# Mutating a nanobody against ADP-ribosyl-(dinitrogen reductase) hydrolase

The target was a bacterial ADP-ribosyl-(dinitrogen reductase) hydrolase: MYIQGATIKVKLNNLIISNRILLKLKSKHNVDVNEIEECFLNRTKGLLIDTRLNHKTTPPTYWFISSTNVGRELKIVYIELPDGRYEIKSAYAPNPTEVRIYAQYA

The starting nanobody, numbered sequentially rather than by an antibody scheme, was: QVQLVETGGGLVQAGGSLRLSCAASGSTSGIYRMGWFRQAPGKEREFVATIFLLVDITYYADSVKGRFTISRDNGKNMVYLQMHSLKPEDTAIYYCAAKTTWPGRGHPLGFYWGQGTQVTVSS

This is the structural model for those sequences.
């Protein structure tokens, strides 16, 4: 894996992961890019949107919970860019509260 | 599925104006963003404008800022692109695009697309 600079293009056309995020996902969460891609492809419920007014992030932040091909459950957090690409902000195993929120509202 | 139909394209002289419309039909309740892309002959499809419907945030490509305005009609699943001060380089097929919150069949990372409407700006 050859990661340099502030932004790294993932092999899938629509995913962007910065160097900082990629290192964090690997070291803190043991999440690979392939697992994130699988979660996007395997998603079966909706998206939740963080619309809190005290966020300075634009564009909007979205999240969902899905499973990898081998059944690992992950929460995926991303920003949707104006051109339709997704900038990954986080990916990690959700806690039980997050699972319940997603099941109820997604 | 979502179907998108663009209208309002045509021939216009440089400096003129056009208004494009996009109607969404089918399973529209989960649509959370709509927008416009365009493609000139021999070029890649490029972003023009988008509106994120739940938060009413809009974005524009630099090449159209100040000349184009995206807007929407509440409850009718309609999006508009008002184009002013048109230039020959705005000549393209204009495509409406939408995304939904639920997983659809087809590419989960992509847009639903309309068939496009031609805009031709003569000098």
């Amino acid at each position: 894996m050859y990661i340099q600079g502030a932004t790294i293009k993932v092999k899938l056309n629509n995913l962007i992961i910065s160097n900082r995020i990629l290192l964090k996902l690997k070291s803190k969460h043991n999440v690979d890019v392939n697992e994130i891609e699988e979660c996007f492809l395997n998603r079966t419920k909706g998206l939740l949107i963080d619309t809190r007014l005290n966020h300075k992030t634009t564009p909007p932040t979205y999240w969902f919970i899905s499973s990898t091909n081998v059944g690992r459950e992950l929460k995926i957090v991303y920003i949707e860019l104006p051109d339709g690409r997704y900038e990954i902000k986080s990916a990690y195993a959700p806690n039980p509260t997050e699972v319940r929120i997603y099941a109820q509202y997604a | 599925q979502v179907q998108l139909v663009e209208t309002g394209g045509g021939l216009v002289q440089a400096g003129g104006s056009l208004r494009l419309s996009c109607a969404a039909s089918g399973s529209t309740s989960g649509i959370y963003r709509m927008g416009w892309f365009r493609q000139a002959p021999g070029k890649e499809r490029e972003f023009v404008a988008t509106i994120f419907l739940l938060v009413d945030i809009t974005y524009y490509a630099d090449s159209v800022k100040g000349r184009f305005t995206i807007s929407r009609d509440n409850g009718k699943n309609m999006v508009y692109l008002q184009m002013h001060s048109l230039k020959p380089e705005d000549t393209a097929i204009y495509y409406c695009a939408a995304k939904t919150t639920w997983p659809g069949r087809g590419h989960p990372l992509g847009f639903y697309w309309g068939q496009g409407t031609q805009v031709t700006v003569s000098s």

All structures and binding effects were computed rather than measured, and may be mistaken.

## Design 1: tyrosine in place of Phe111

The binder's Phe111, in CDR3, lay against target Gly84. The tyrosine variant was predicted to bind worse. Its ring still met Gly84, while packing shifted around target Glu80 and Pro82, so the added hydroxyl may have disturbed its neighbors. The starting design remained the incumbent, the best so far.

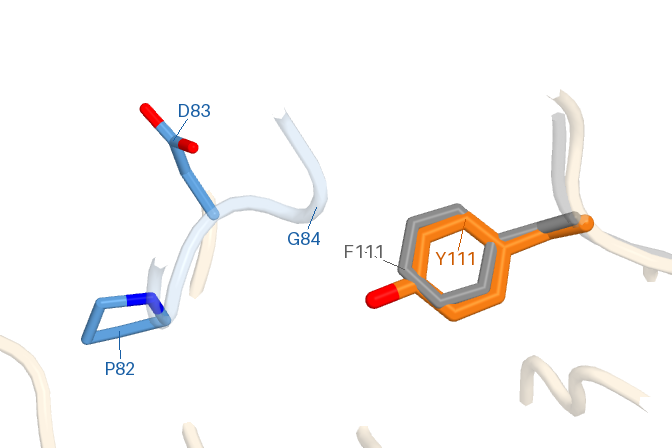
Tyrosine (orange) in place of Phe111 (gray), with target Pro82, Asp83 and Gly84 (blue). Each close-up shows one of several predicted models, with close polar atoms joined by dashes; a bond that most other predictions lack is treated as absent in the text.

## Design 2: leucine in place of Phe52

Phe52, in CDR2, touched target Pro60 and Glu80. Taking on leucine brought a predicted improvement in binding, and this design became the incumbent. Leu52 kept only Pro60, while binder Ile57 gained target Lys56 and binder Thr50 and Tyr59 lost proline contacts. A smaller side chain perhaps let CDR2 settle differently.

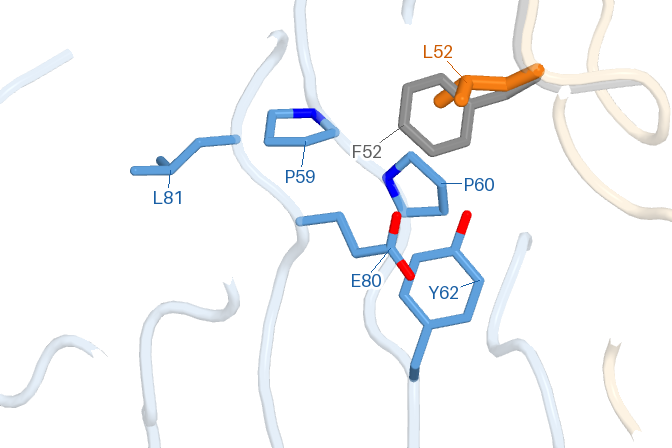
Leucine in place of Phe52, with target Pro60, Tyr62 and Glu80.

## Design 3: phenylalanine in place of Tyr32

Tyr32, in CDR1, nestled among target Leu47, Ile49, Tyr62 and Glu80, and hydrogen-bonded to Glu80. Following the mutation, the nanobody was predicted to bind far more weakly, and it could not be placed reliably on the target. Phenylalanine lacks only the hydroxyl, which suggested that the bond to the carboxylate was crucial.

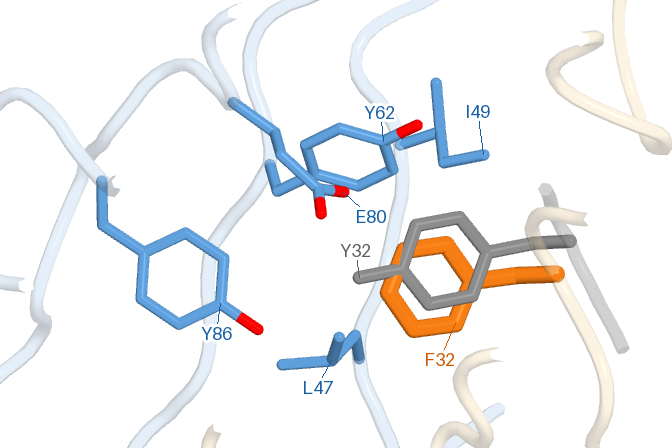
Phenylalanine in place of Tyr32, with target Leu47, Ile49, Tyr62 and Glu80.

## Design 4: serine in place of Lys99

Lys99, in CDR3, formed a salt bridge with target Glu80 and hydrogen bonds to Tyr86 and the Gly84 backbone. The computed effect of serine was much weaker binding. No dependable bound structure emerged, but a short, neutral side chain presumably could neither span those partners nor offset the charge on Glu80.

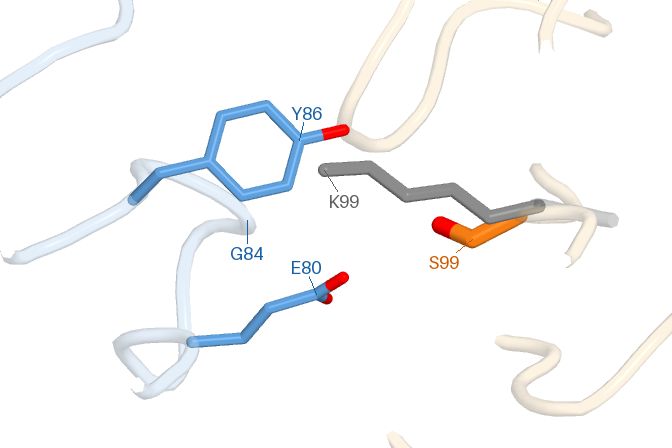
Serine in place of Lys99, overlaid on the incumbent's pose, with target Glu80, Gly84 and Tyr86.

## Design 5: tryptophan in place of Tyr32

The incumbent's Tyr32 combined hydrophobic packing with its hydrogen bond to target Glu80. Tryptophan made predicted binding far weaker and left the binder's placement uncertain. Although an indole can donate a hydrogen bond, its bulk and geometry probably could not reproduce the fit of tyrosine.

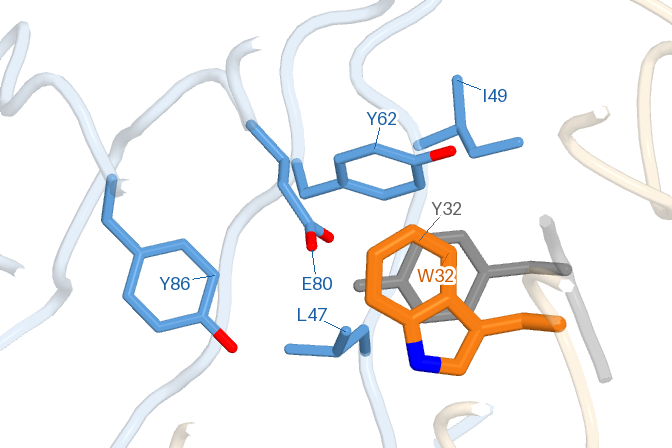
Tryptophan in place of Tyr32, with target Leu47, Ile49, Tyr62 and Glu80.

## Design 6: asparagine in place of Thr101, methionine in place of Leu109

In CDR3, Thr101 rested on target Leu47 and hydrogen-bonded through its backbone to Arg43 and Leu47. Binder Leu109 touched target Leu12, Phe40 and Tyr86. For this variant, the modelled interface bound far worse.

Asn101 still bonded to Arg43 and Leu47, but the backbone-to-backbone pairing with Leu47 was gone. Met109 kept leucine's partners and added a backbone bond to Tyr86. The lost pairing was a plausible cause, though neither mutation was tested alone.

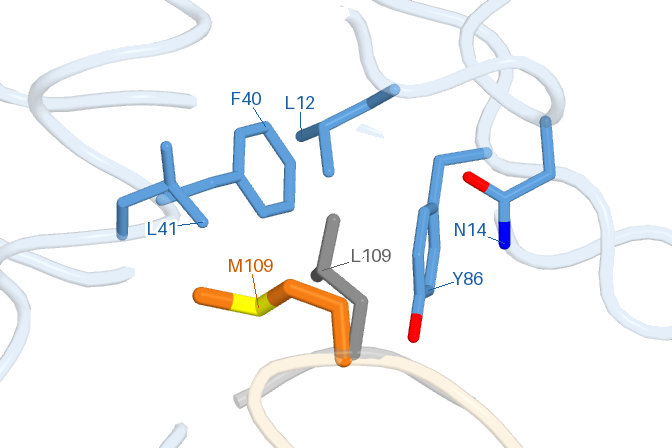
Methionine in place of Leu109, with target Leu12, Phe40 and Tyr86.

## Design 7: isoleucine in place of Arg33, glutamate in place of Thr101

Arg33, in CDR1, made a salt bridge to target Glu80 and hydrogen bonds to the Leu81 and Pro82 backbone. Binder Thr101 held target Arg43 and Leu47. Together, the mutations produced a large predicted loss of binding.

The binder shifted on the target. Ile33 merely leaned on Glu80, Glu101 lost the backbone pairing and packing with Leu47, and binder Lys99 lost its bond to target Tyr86. Removing a positive charge beside Glu80 probably hurt, but the two effects could not be separated.

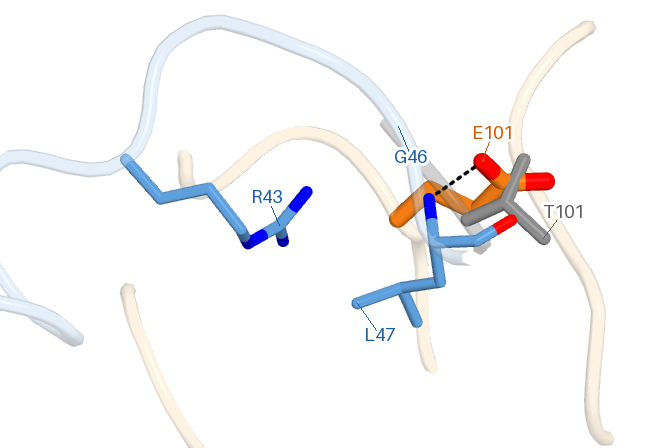
Glutamate in place of Thr101, with target Arg43, Gly46 and Leu47.

## Design 8: glutamate in place of Ile57

Ile57, in CDR2, lay against target Lys56. Following the mutation, the nanobody was expected to bind more weakly. Glu57 formed no salt bridge with the lysine and only grazed target Thr58 and Pro60. Nonpolar packing had apparently been traded for a charge without a partner.

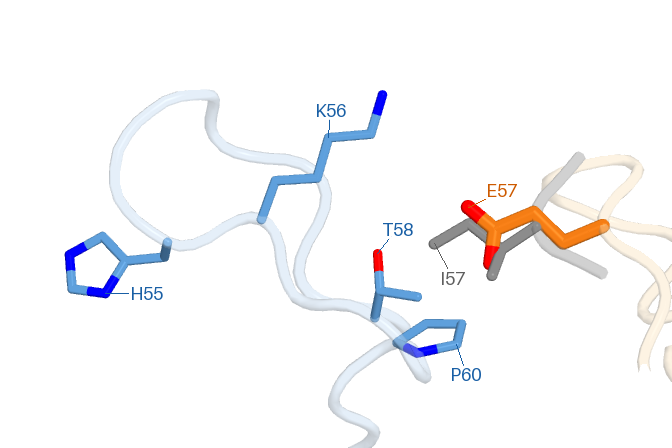
Glutamate in place of Ile57, with target Lys56, Thr58 and Pro60.

## Design 9: isoleucine in place of Thr101, serine in place of Gly104

Thr101 held target Arg43 and Leu47, whereas Gly104, also in CDR3, had no lasting partner. The predicted effect of the pair was stronger binding, and both were carried forward.

Ile101 preserved the backbone bonds and the packing, and Ser104 found no regular contact. Isoleucine, branched like threonine but more hydrophobic, may have suited Leu47 better. Serine might also have stiffened the loop, so neither could take the credit alone.

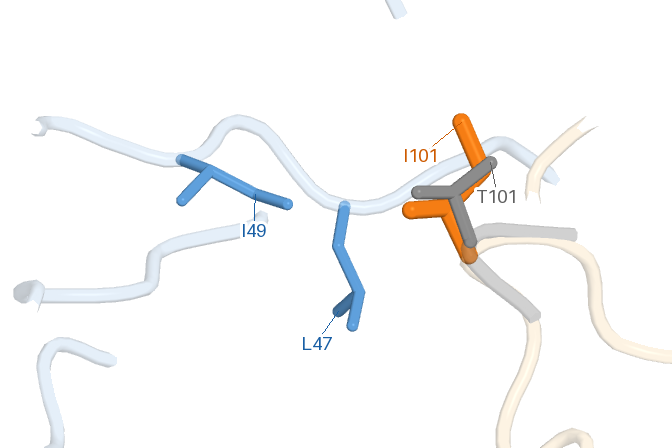
Isoleucine in place of Thr101, with target Leu47 and Ile49.

## Design 10: valine in place of Phe111

In the new incumbent, Phe111 no longer touched the target consistently. Valine made computed binding stronger and was kept. It only brushed target Tyr86, so contacts explained little. Taken with the tyrosine result, this hinted that the position favored less bulk.

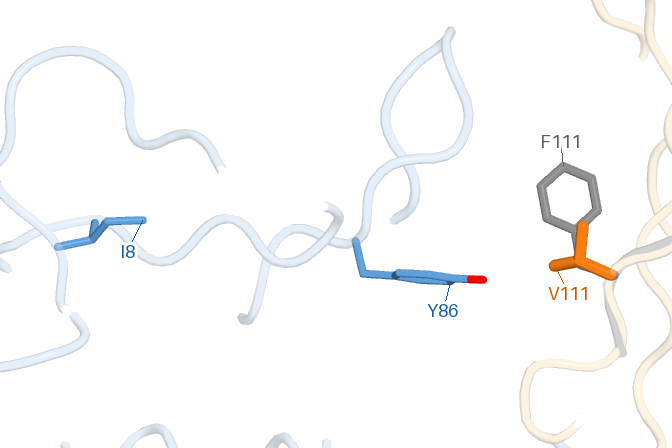
Valine in place of Phe111, with target Ile8 and Tyr86.

## Design 11: alanine in place of Leu109

The binder's Leu109 now rested on target Phe40. The alanine variant was predicted to bind worse. Ala109 lost Phe40 and scarcely reached target Arg43 and Tyr86, suggesting that a methyl group was too short to cover the aromatic ring.

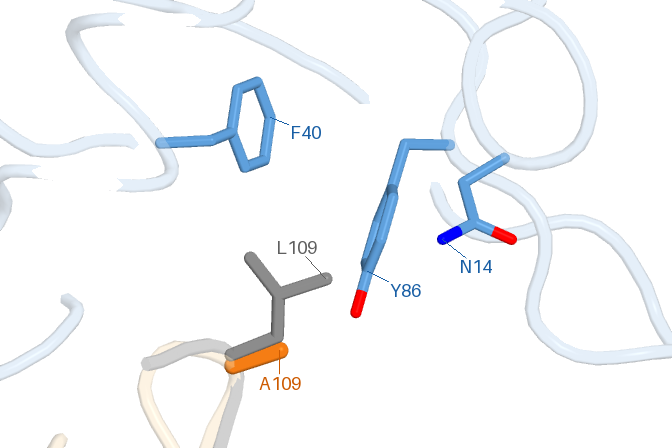
Alanine in place of Leu109, with target Asn14, Phe40 and Tyr86.

## Design 12: tryptophan in place of Tyr32, alanine in place of Val55

Tyr32 still occupied its site by target Glu80, and Val55, in CDR2, touched target Thr51 and Pro60. With both mutations, the result was a large predicted loss of binding, and no trustworthy complex was found. Tryptophan alone had done the same earlier and probably sufficed here, leaving alanine's effect unknown.

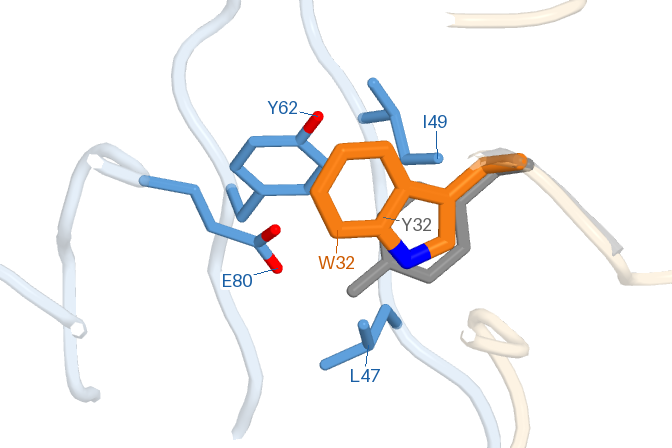
Tryptophan in place of Tyr32, overlaid on the incumbent's pose, with target Leu47, Ile49, Tyr62 and Glu80.

## Design 13: tyrosine in place of Lys99

The binder's Lys99 linked target Glu80, Gly84 and Tyr86. After the change to tyrosine, the modelled nanobody bound far more weakly. The ring lay against Gly84, but the salt bridge and hydrogen bonds vanished. As with serine, the missing ammonium group was the likely cause.

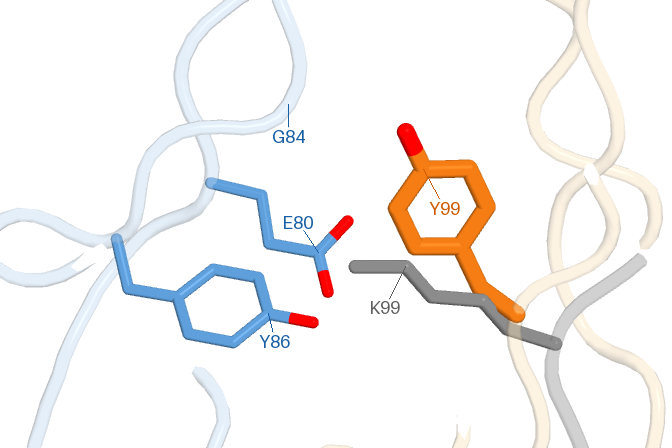
Tyrosine in place of Lys99, with target Glu80, Gly84 and Tyr86.

## Design 14: leucine in place of Tyr32, proline in place of Tyr59

Tyr32 bonded to target Glu80, while Tyr59, in CDR2, lay on target Pro82. The expected effect of these mutations was much weaker binding, and the bound arrangement was unresolved. Leucine lacks the hydroxyl and proline could have distorted the backbone, so either or both may have been responsible.

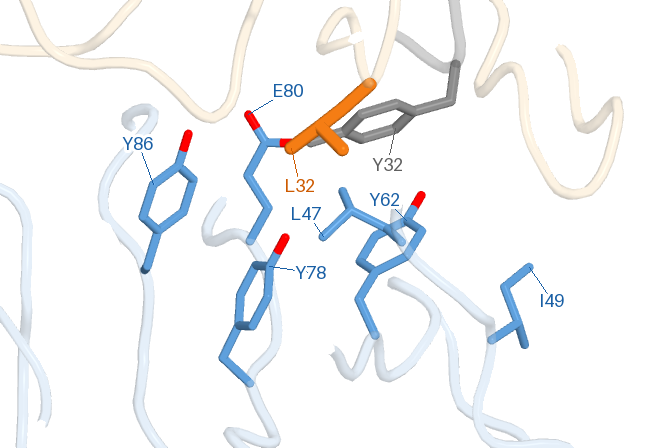
Leucine in place of Tyr32, with target Leu47, Ile49, Tyr62 and Glu80.

## Design 15: lysine in place of Arg33

The binder's Arg33 engaged target Glu80 and the backbone of Leu81 and Pro82. Lysine made predicted binding far weaker. It kept the salt bridge but lost the backbone hydrogen bonds, implying that charge alone could not replace arginine's broad guanidinium group.

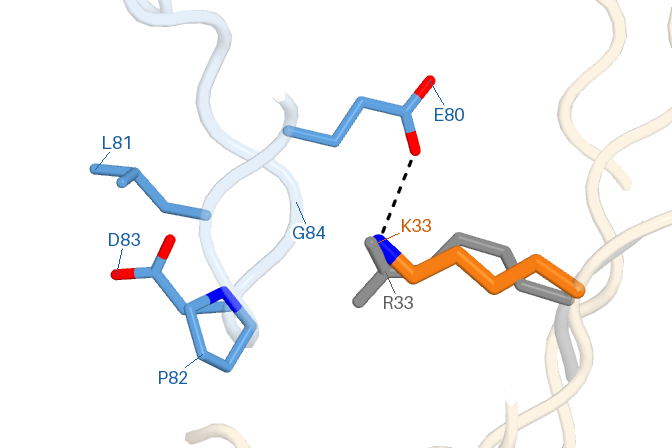
Lysine in place of Arg33, with target Glu80, Leu81 and Pro82.

## Design 16: valine in place of Leu52

The binder's Leu52 sat against target Pro60. The valine variant was predicted to bind about as well, and the incumbent stayed. Val52 only skimmed target Pro60 and Tyr62, so shedding phenylalanine's bulk had perhaps mattered more than close packing.

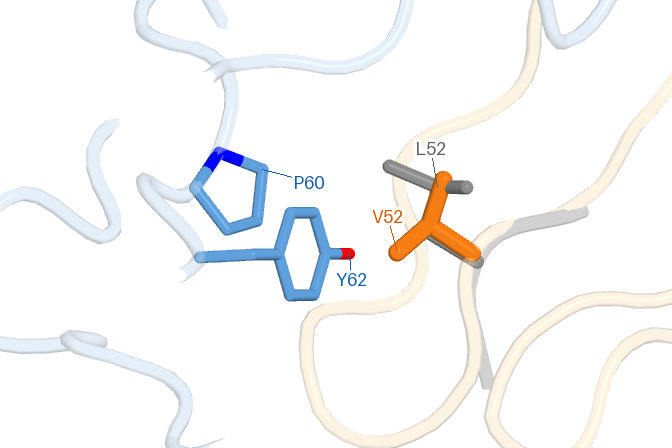
Valine in place of Leu52, with target Pro60 and Tyr62.

## The final design and what the target wanted

Design 10 was the best overall, with far stronger predicted binding than the start and a confidently modelled interface. It carried Leu52, Ile101, Ser104 and Val111: QVQLVETGGGLVQAGGSLRLSCAASGSTSGIYRMGWFRQAPGKEREFVATILLLVDITYYADSVKGRFTISRDNGKNMVYLQMHSLKPEDTAIYYCAAKTIWPSRGHPLGVYWGQGTQVTVSS

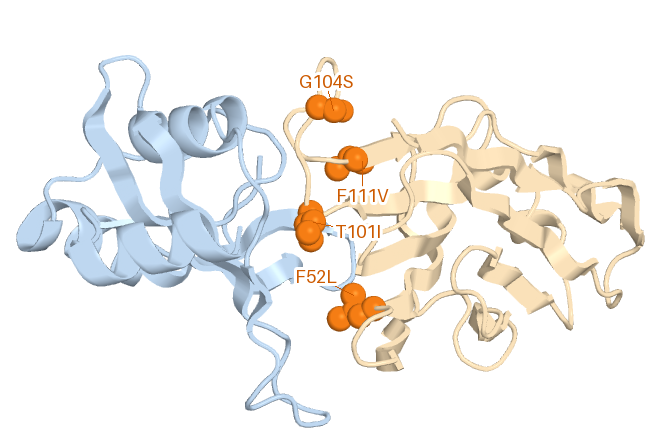
The final complex, with the target pale blue, the binder pale orange and the mutated side chains as orange spheres.

Above all, the predictions favored keeping three binder residues around target Glu80. Position 32 needed tyrosine's ring and hydroxyl, position 33 an arginine that also reached the target backbone, and position 99 a lysine that also bonded to Gly84 and Tyr86. Every design that replaced one of them, even conservatively, fared far worse.

Around that core, the predictions favored aliphatic side chains on the binder: isoleucine over glutamate at 57, leucine over alanine at 109, and something smaller than an aromatic ring at 52 and 111. At 101 they favored designs that preserved backbone pairing with target Leu47, as threonine and isoleucine did, although this position never changed alone. They argued against adding unpartnered charges or giving up the core's hydrogen bonds for packing.